The target is an Mth938-like domain-containing protein: MRIESYEFGRIVIDGREYRNDVIIFEDHVKGDWWRREGHRLQIEDLDEIVEKKPELLIVGTGYSGLMVVPKNVEDYLNSLGIELKAMDTRKAVDLYNKVSGEKRVIAALHLTC

The starting binder is an antibody Fv: VH: QVQLVQSGAEVKKPGSSVKVSCKASGYNFNDYYIHWVRQAPGQGLEWMGEIQAEYGLIDYNQRFKGRVTITADESTSTAYMELSSLRSEDTAVYYCARAKNIDHYLLDIWGQGTLVTVSS VL: DIVMTQTPLSLSVTPGQPASISCRSSQSLLYDGVDRAVHWYLQKPGQSPQLLIYEVSNRASGVPDRFSGSGSGTDFTLKISRVEAEDVGVYYCMQTYDSPPTFGQGTKLEIK

Computed backbone of the complex, before any changes:
Amino acid sequence: MRIESYEFGRIVIDGREYRNDVIIFEDHVKGDWWRREGHRLQIEDLDEIVEKKPELLIVGTGYSGLMVVPKNVEDYLNSLGIELKAMDTRKAVDLYNKVSGEKRVIAALHLTC
Amino acid sequence: QVQLVQSGAEVKKPGSSVKVSCKASGYNFNDYYIHWVRQAPGQGLEWMGEIQAEYGLIDYNQRFKGRVTITADESTSTAYMELSSLRSEDTAVYYCARAKNIDHYLLDIWGQGTLVTVSS
Amino acid sequence: DIVMTQTPLSLSVTPGQPASISCRSSQSLLYDGVDRAVHWYLQKPGQSPQLLIYEVSNRASGVPDRFSGSGSGTDFTLKISRVEAEDVGVYYCMQTYDSPPTFGQGTKLEIK
Repeated sequence: MRIESYEFGRIVIDGREYRNDVIIFEDHVKGDWWRREGHRLQIEDLDEIVEKKPELLIVGTGYSGLMVVPKNVEDYLNSLGIELKAMDTRKAVDLYNKVSGEKRVIAALHLTC
Repeated sequence: QVQLVQSGAEVKKPGSSVKVSCKASGYNFNDYYIHWVRQAPGQGLEWMGEIQAEYGLIDYNQRFKGRVTITADESTSTAYMELSSLRSEDTAVYYCARAKNIDHYLLDIWGQGTLVTVSS
Repeated sequence: DIVMTQTPLSLSVTPGQPASISCRSSQSLLYDGVDRAVHWYLQKPGQSPQLLIYEVSNRASGVPDRFSGSGSGTDFTLKISRVEAEDVGVYYCMQTYDSPPTFGQGTKLEIK
């Protein structure tokens, strides 16, 4: 999977456009990633990701980085051996394209604020 | 214990460049961004840019448009800010500051500042 | 860029009296019903800035409880319930809602 472009509210992955939050799995993209609370990530939002057991989860916290990734989410992922990297979505896109060929990576990306 | 120590004050001619260093100690350098913020005499604070050294994640304030270069060396836990084509308006104290990767705009520890004076 | 406007720009306070500093953004900083993107720094004379309040209302480590922050949308406030001599310096609000992060112009607090 390769992210071809990202701007506020719009991402192009392997030639396909998405306008809602996405999860990029190793073999497909889930185009309508919904969270229980829009402003923060919760353990309950991660079930599909944890099932795949990636080496690295990249979380894009929004164009301006406004989505919160709480400490308990970080601790939960670490307890399962999953490395977490959270940053604003522009930086998350750059990181994903840099490392996705080297590690088993999943990216969960918030596309707006 | 945790600290950021910057290089010393510099006096520069217009048109030259300056490179300010920021050495981190007492924490894991790769768990934090390093930010650069400047303060001209009698002025407020102005954000210049940031770097996360582990993956080379860099962002710049567009008002410096190609004049600023931010780099880091993981092996020495040191970040650098280079400002080129210096003008008298670039006379300022230049600060580095850190933020956790997850809270990457919360500048919890600041360096002591580096005065850069640009004069003929 | 988001403009942060502080009032007053200068404040002279008798020790033991309260102080209040306003910071207003050029646009709403509300995200999904919450405000987190405003932070406050204090720069004491001859020192580097230090984090005072983060995410509108949380005191940074080691900050006395006489400091409090509040606000929503475009309107944010720092309060000092009883000013002490060590509180002198310049107070800056900072928004991190949108890139680039921007600071208010500063409020200088002096003791009468």

Antibody residues carry H: (heavy) or L: (light), and target residues have no prefix. Numbering is sequential along each chain. Every structure is a model, and every binding verdict is computed rather than measured.

The heavy chain faces a charged surface that includes Glu74, Lys85, Asp88, Arg90 and Lys91, beside a hydrophobic patch at Leu95 and Val99. The light chain meets loops around His39, Leu66 and Cys113. Each round modifies the incumbent, the best design so far.

## Round 1

Which way do H:Q52L, H:H104Y and L:S99D shift affinity? H:Gln52 has no stable contact, H:His104 grazes Asp88 and Lys91, and L:Ser99 just reaches Arg90.

Result: Upward; predicted affinity rises, and all three carry forward. H:Tyr104 packs against and hydrogen-bonds to Lys91, while L:Asp99 forms a salt bridge with Arg90, despite nearby Asp88. Either could help. H:Leu52 makes no lasting contact.

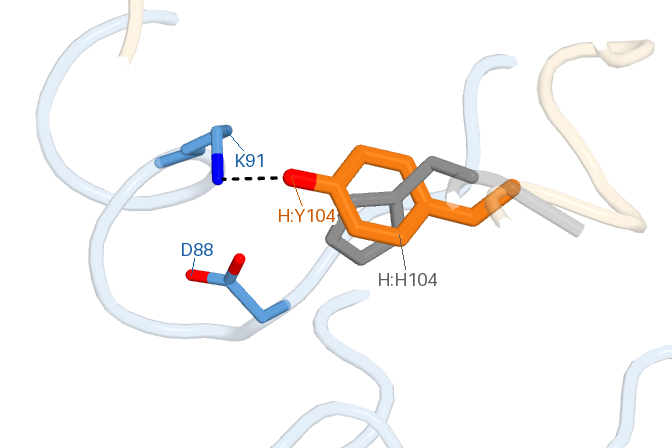
H:H104Y beside Asp88 and Lys91, with the old side chain gray, the new one orange and target residues blue. In every panel, a dashed line is a polar contact in that particular model; only those that persist from model to model count as bonds in the text.

## Round 2

Would H:N101W with L:Y31L mature affinity? H:Asn101 touches Lys85 and hydrogen-bonds to the Ala86 backbone. L:Tyr31 contacts His39, Leu66 and Cys113 and hydrogen-bonds to His110.

Result: No, predicted affinity erodes. H:Trp101 lies along Leu84 to Ala86, and L:Leu31 keeps Leu66 and Cys113. Both lose their hydrogen bonds, which packing may not repay.

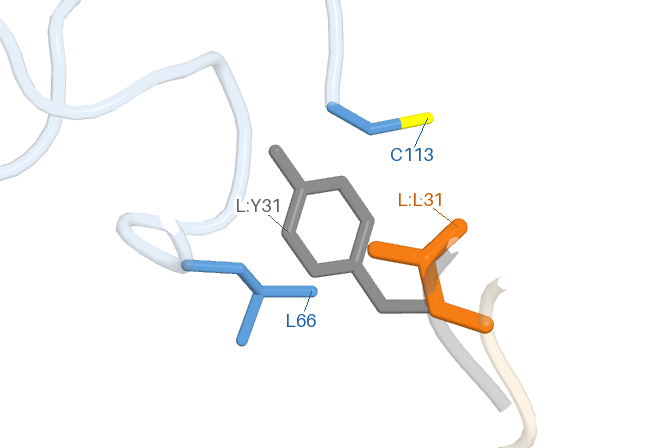
L:Y31L near Leu66 and Cys113, with the old binder overlaid on the new pose.

## Round 3

Do H:Y55V, L:D32H and L:D99W make a better, worse or equivalent binder? H:Tyr55 rests on Lys85, Leu95 and Val99 and hydrogen-bonds to Glu83 and Lys103. L:Asp32 bonds to His39, and L:Asp99 pairs with Arg90.

Result: A worse binder, by prediction. The variant cannot be placed reliably, so its contacts offer no explanation.

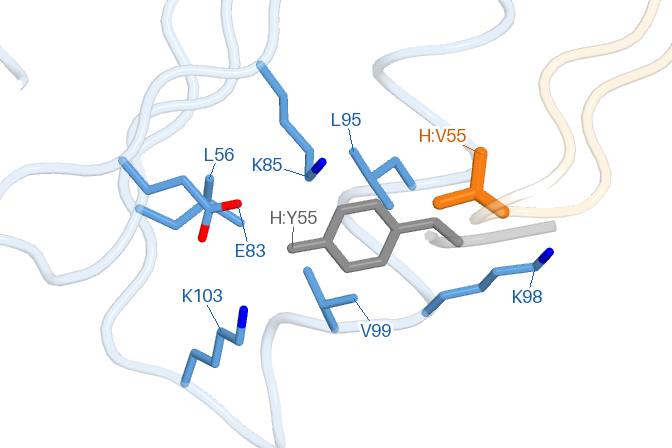
H:Y55V among residues including Glu83, Leu95, Val99 and Lys103.

## Round 4

Is binding worse or better with H:Y55F, H:N101I and L:Y97L? H:Tyr55 hydrogen-bonds to Glu83 and Lys103, H:Asn101 bonds to the Ala86 backbone, and L:Tyr97 leans on Leu66.

Result: Far worse in the model, with no trustworthy pose. Phenylalanine and isoleucine lack the polar groups of the residues they replace, which may contribute.

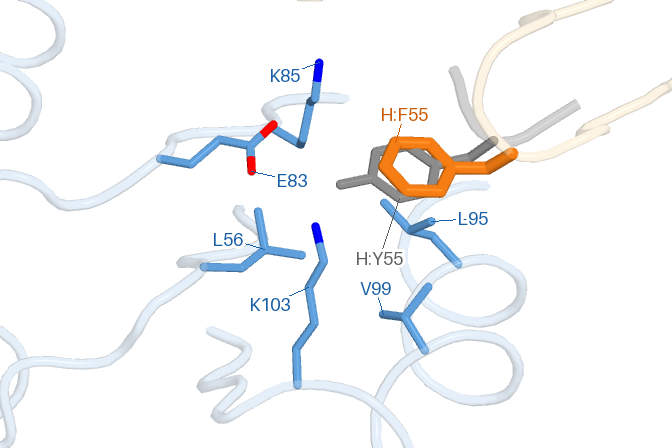
H:Y55F with neighbors including Glu83, Lys85 and Lys103.

## Round 5

Which way do H:D31L, H:G56A and L:T96I move affinity? H:Asp31 forms a salt bridge with Lys85, H:Gly56 brushes Lys98, and L:Thr96 skims Ser64 and Leu66.

Result: Neither way; predicted affinity is about unchanged, and the incumbent stays. The new residues make only glancing contact. The lost salt bridge may be worth little, or its loss may be offset.

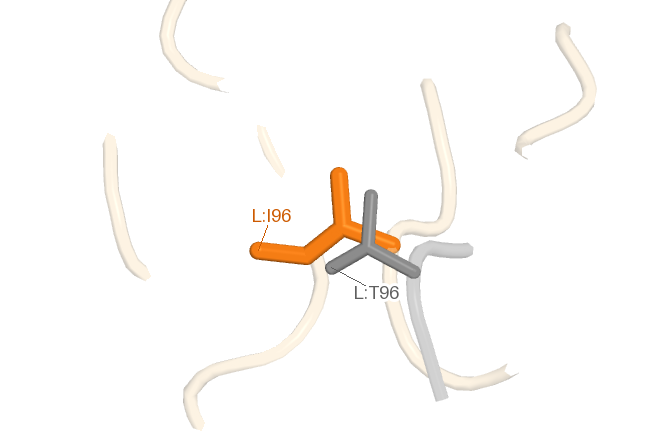
L:T96I, with no target residue close enough to draw.

## Round 6

Would H:G56D with L:Y97F count as affinity-maturing? H:Gly56 hardly reaches Lys98, while L:Tyr97 sits against Leu66.

Result: Yes, modeled affinity improves, and both join the incumbent. H:Asp56 makes a backbone hydrogen bond to Lys98. L:Phe97 makes one to Ser64 and packs there too. The loops may seat better, though neither substitution is tested alone.

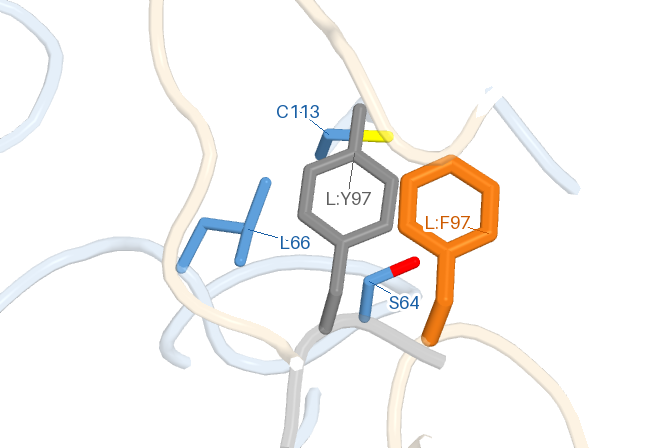
L:Y97F beside Ser64, Leu66 and Cys113.

## Round 7

How does L:D99W rate: better, worse or equivalent? L:Asp99 forms a salt bridge with Arg90, close to the like-charged Asp88.

Result: A worse predicted binder. Tryptophan packs against Arg90 but cannot pair with its charge, and several heavy-chain contacts rearrange. The salt bridge seems to outweigh any repulsion from Asp88.

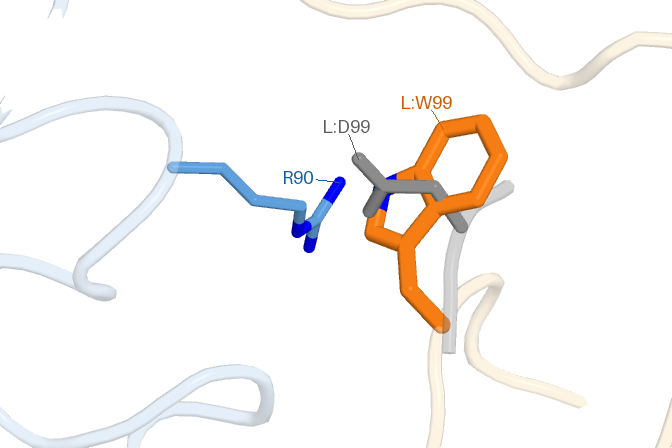
L:D99W next to Arg90.

## Round 8

Is binding worse or better with L:Y31N? L:Tyr31 now lies against Phe8, Thr112 and Cys113.

Result: Neither; computed binding is about the same, so the tyrosine stays. L:Asn31 keeps Phe8 and Cys113, and L:Asp32 also reaches Cys113. The aromatic ring appears dispensable here.

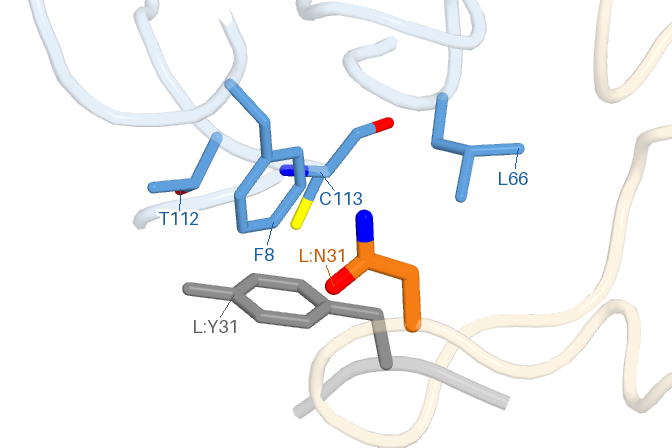
L:Y31N with Phe8, Leu66, Thr112 and Cys113.

## Round 9

In which direction do H:D56F and H:I102F push affinity? H:Asp56 bonds to Lys98 through its backbone, and H:Ile102 nestles against Glu74, Leu84 and Ala86.

Result: Downward; predicted affinity drops sharply. H:Phe56 keeps the backbone bond and H:Phe102 adds Lys85, but hydrogen bonds from H:Asn30 to Lys85 and H:Tyr55 to Glu83 disappear. The extra bulk may unseat neighbors.

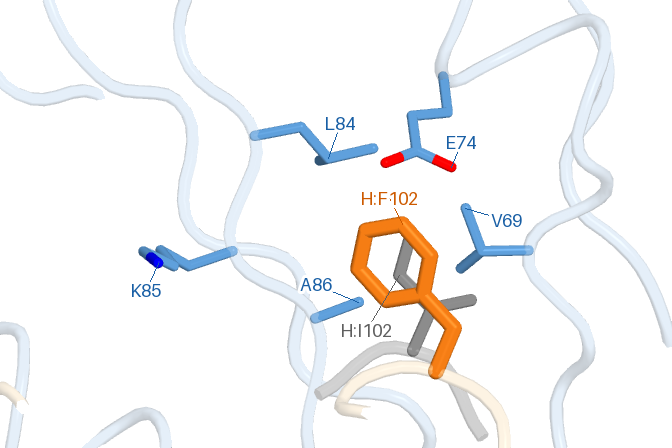
H:I102F among Val69, Glu74, Leu84, Lys85 and Ala86.

## Round 10

Is H:K100Y an affinity-maturing substitution? H:Lys100, in CDR-H3, forms a salt bridge with Glu74.

Result: Yes, predicted affinity climbs greatly, giving a new incumbent. H:Tyr100 packs against Glu74 and hydrogen-bonds to both it and Lys71. H:Asn101 gains a bond to Glu74, and H:Ile102 reaches Lys71. A hydroxyl can both donate and accept hydrogen bonds, so tyrosine probably suits this mixed-charge helix better than lysine does.

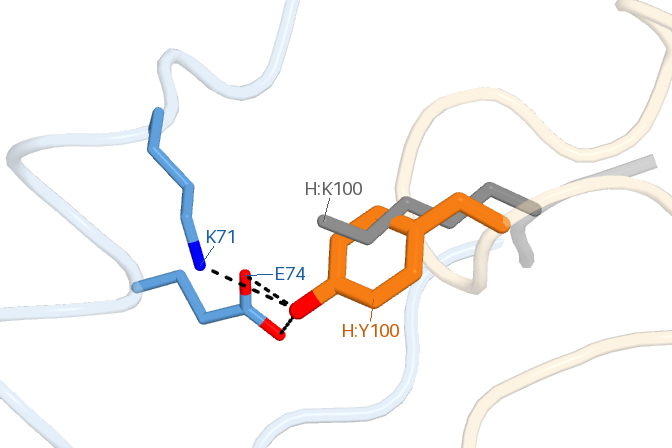
H:K100Y facing Lys71 and Glu74.

## Round 11

Do H:Y55S and H:D56T give a better, worse or equivalent binder? H:Tyr55 lies among Leu56, Lys85, Leu95 and Val99, bonding to Glu83 and Lys103. H:Asp56 now only grazes Lys98.

Result: A far worse binder in the model, and the pose shifts. H:Ser55 merely brushes Asp94 and Lys98, while H:Thr56 stays peripheral. Serine keeps a hydroxyl but is probably too short to fill the tyrosine's place.

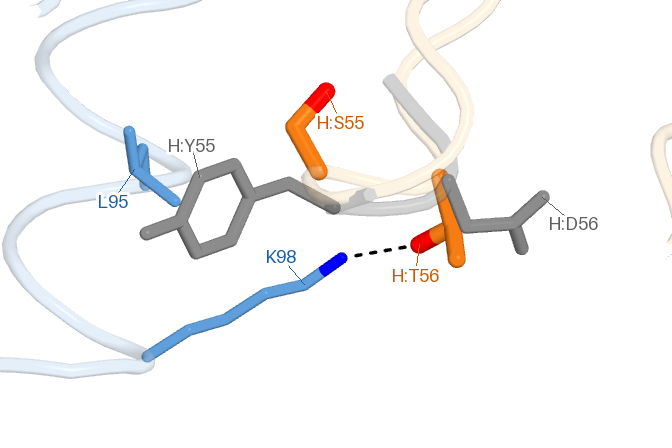
H:Y55S and H:D56T near Leu95 and Lys98, with the old binder overlaid on the new pose.

## Round 12

Is binding worse or better with H:Y33F, H:N101I and H:I102L? H:Tyr33 skims Ala86 and Met87. H:Asn101 hydrogen-bonds to Glu74 and the backbone of Leu84 and Ala86. H:Ile102 contacts Val69, Lys71, Glu74 and Ala86.

Result: Far worse, by prediction. H:Phe33 gains Lys91, but H:Ile101 only packs against Lys85 and Met87, and H:Leu102 loses Val69 and Lys71. Leaving the target strand's backbone without its polar partner is a plausible cost.

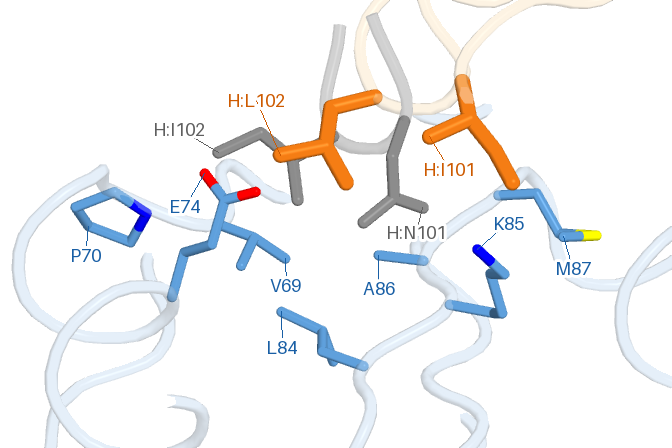
H:I102L and H:N101I near Val69, Glu74 and Leu84 through Met87.

## Round 13

Which way does affinity go with H:Y100K and L:Y31H? H:Tyr100 bonds to Lys71 and Glu74, and L:Tyr31 touches Phe8, Thr112 and Cys113.

Result: Downward; expected affinity falls steeply. H:Lys100 regains its Glu74 salt bridge, but H:Asn101 loses bonds to Glu74 and Leu84. L:His31 retains Phe8 and Cys113. Given round 10, the return to lysine is the likelier cause.

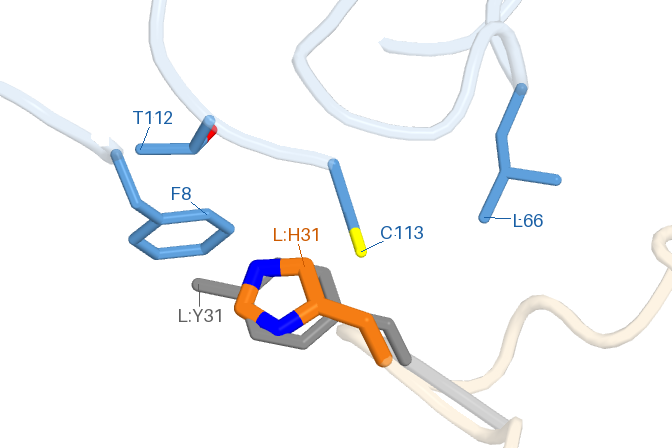
L:Y31H beside Phe8, Leu66, Thr112 and Cys113.

## Round 14

Would H:Y33L, H:L57E and L:F97L mature affinity? H:Tyr33 lightly meets Ala86 and Met87, H:Leu57 rests on Asp94 and Leu95, and L:Phe97 covers Ser64 and Leu66.

Result: No, predicted affinity erodes severely. H:Glu57 pairs with Lys98 but sits near Asp94, where repulsion may cancel the benefit. H:Leu33 has no stable contact, L:Leu97 loses the backbone bond to Ser64, and CDR-H3 sheds hydrogen bonds. The blame cannot be apportioned.

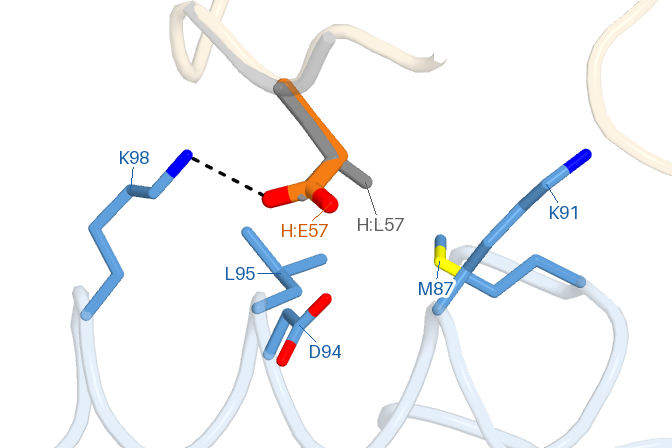
H:L57E among Met87, Lys91, Asp94, Leu95 and Lys98.

## Round 15

Are H:E50D and H:N101L together better, worse or equivalent? H:Glu50 packs against Lys91 and pairs with its charge. H:Asn101 links Glu74 with the Leu84 and Ala86 backbone.

Result: A far worse predicted binder. The shorter H:Asp50 keeps the salt bridge without the packing, while H:Leu101 touches Lys85 without hydrogen bonding. Either loss could matter.

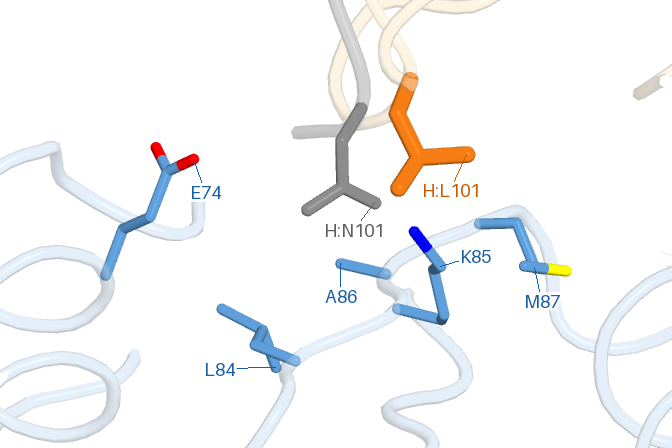
H:N101L near Glu74 and Leu84 through Met87.

## Round 16

Is binding worse or better with H:N101I and H:Y104H? H:Asn101 holds the same polar network, and H:Tyr104 spans Met87, Asp88 and Lys91, bonding to Asp88's side chain and backbone.

Result: Far worse, as modeled. H:Ile101 contacts only Met87, and H:His104 keeps just a bond to Asp88. Lost hydrogen bonds and reduced packing probably both loosen CDR-H3.

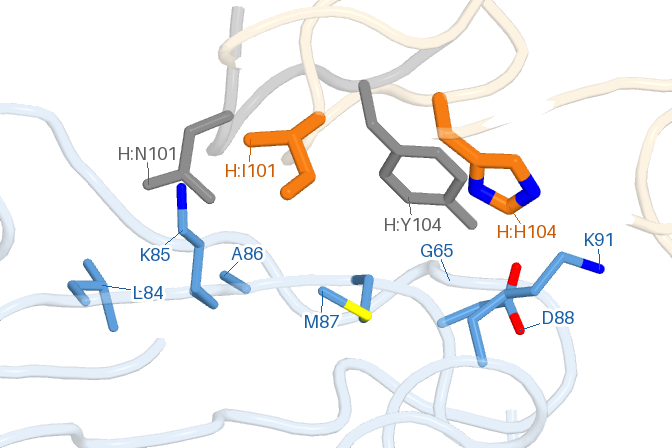
H:Y104H and H:N101I near Leu84 through Asp88 and Lys91.

## The final design

The best design comes from round 10 and is predicted to bind far better than the start. It carries H:Q52L, H:G56D, H:K100Y, H:H104Y, L:Y97F and L:S99D.

Its sequence is: VH: QVQLVQSGAEVKKPGSSVKVSCKASGYNFNDYYIHWVRQAPGQGLEWMGEILAEYDLIDYNQRFKGRVTITADESTSTAYMELSSLRSEDTAVYYCARAYNIDYYLLDIWGQGTLVTVSS VL: DIVMTQTPLSLSVTPGQPASISCRSSQSLLYDGVDRAVHWYLQKPGQSPQLLIYEVSNRASGVPDRFSGSGSGTDFTLKISRVEAEDVGVYYCMQTFDDPPTFGQGTKLEIK

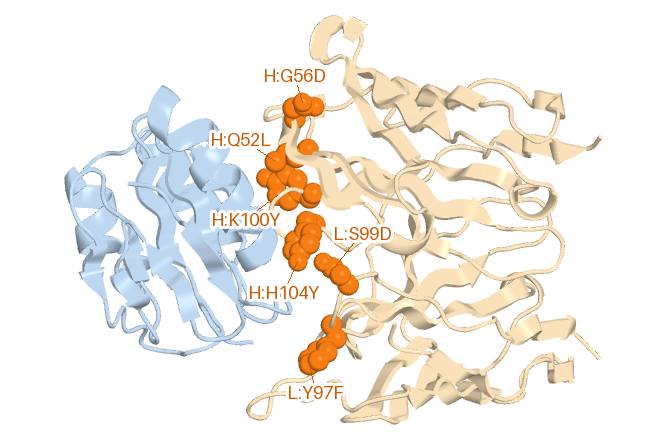
The final complex, with the target pale blue, the binder pale orange and side chains that differ from the start as orange spheres.

## What this target wants

The predictions favor side chains that combine packing with well-placed polar groups. The clearest evidence comes from single substitutions: H:Tyr100 beats lysine at Lys71 and Glu74, and L:Asp99 beats tryptophan opposite Arg90.

Grouped substitutions suggest the rest. The models favor H:Tyr55, with its ring on the hydrophobic patch and bonds to Glu83 and Lys103, and small, polar H:Asn101 against the strand backbone. H:Ile102 and H:Tyr104 pack alongside, acidic H:Glu50 and H:Asp59 meet Lys91, and H:Asp56 and L:Phe97 help when introduced together. L:Tyr31 is more forgiving, at least toward asparagine.

The predictions argue against shrinking H:Tyr55 or removing its hydroxyl, making H:Asn101 hydrophobic, adding bulk at H:Ile102, or placing an acid beside Asp94, although each of these was tested only alongside other changes.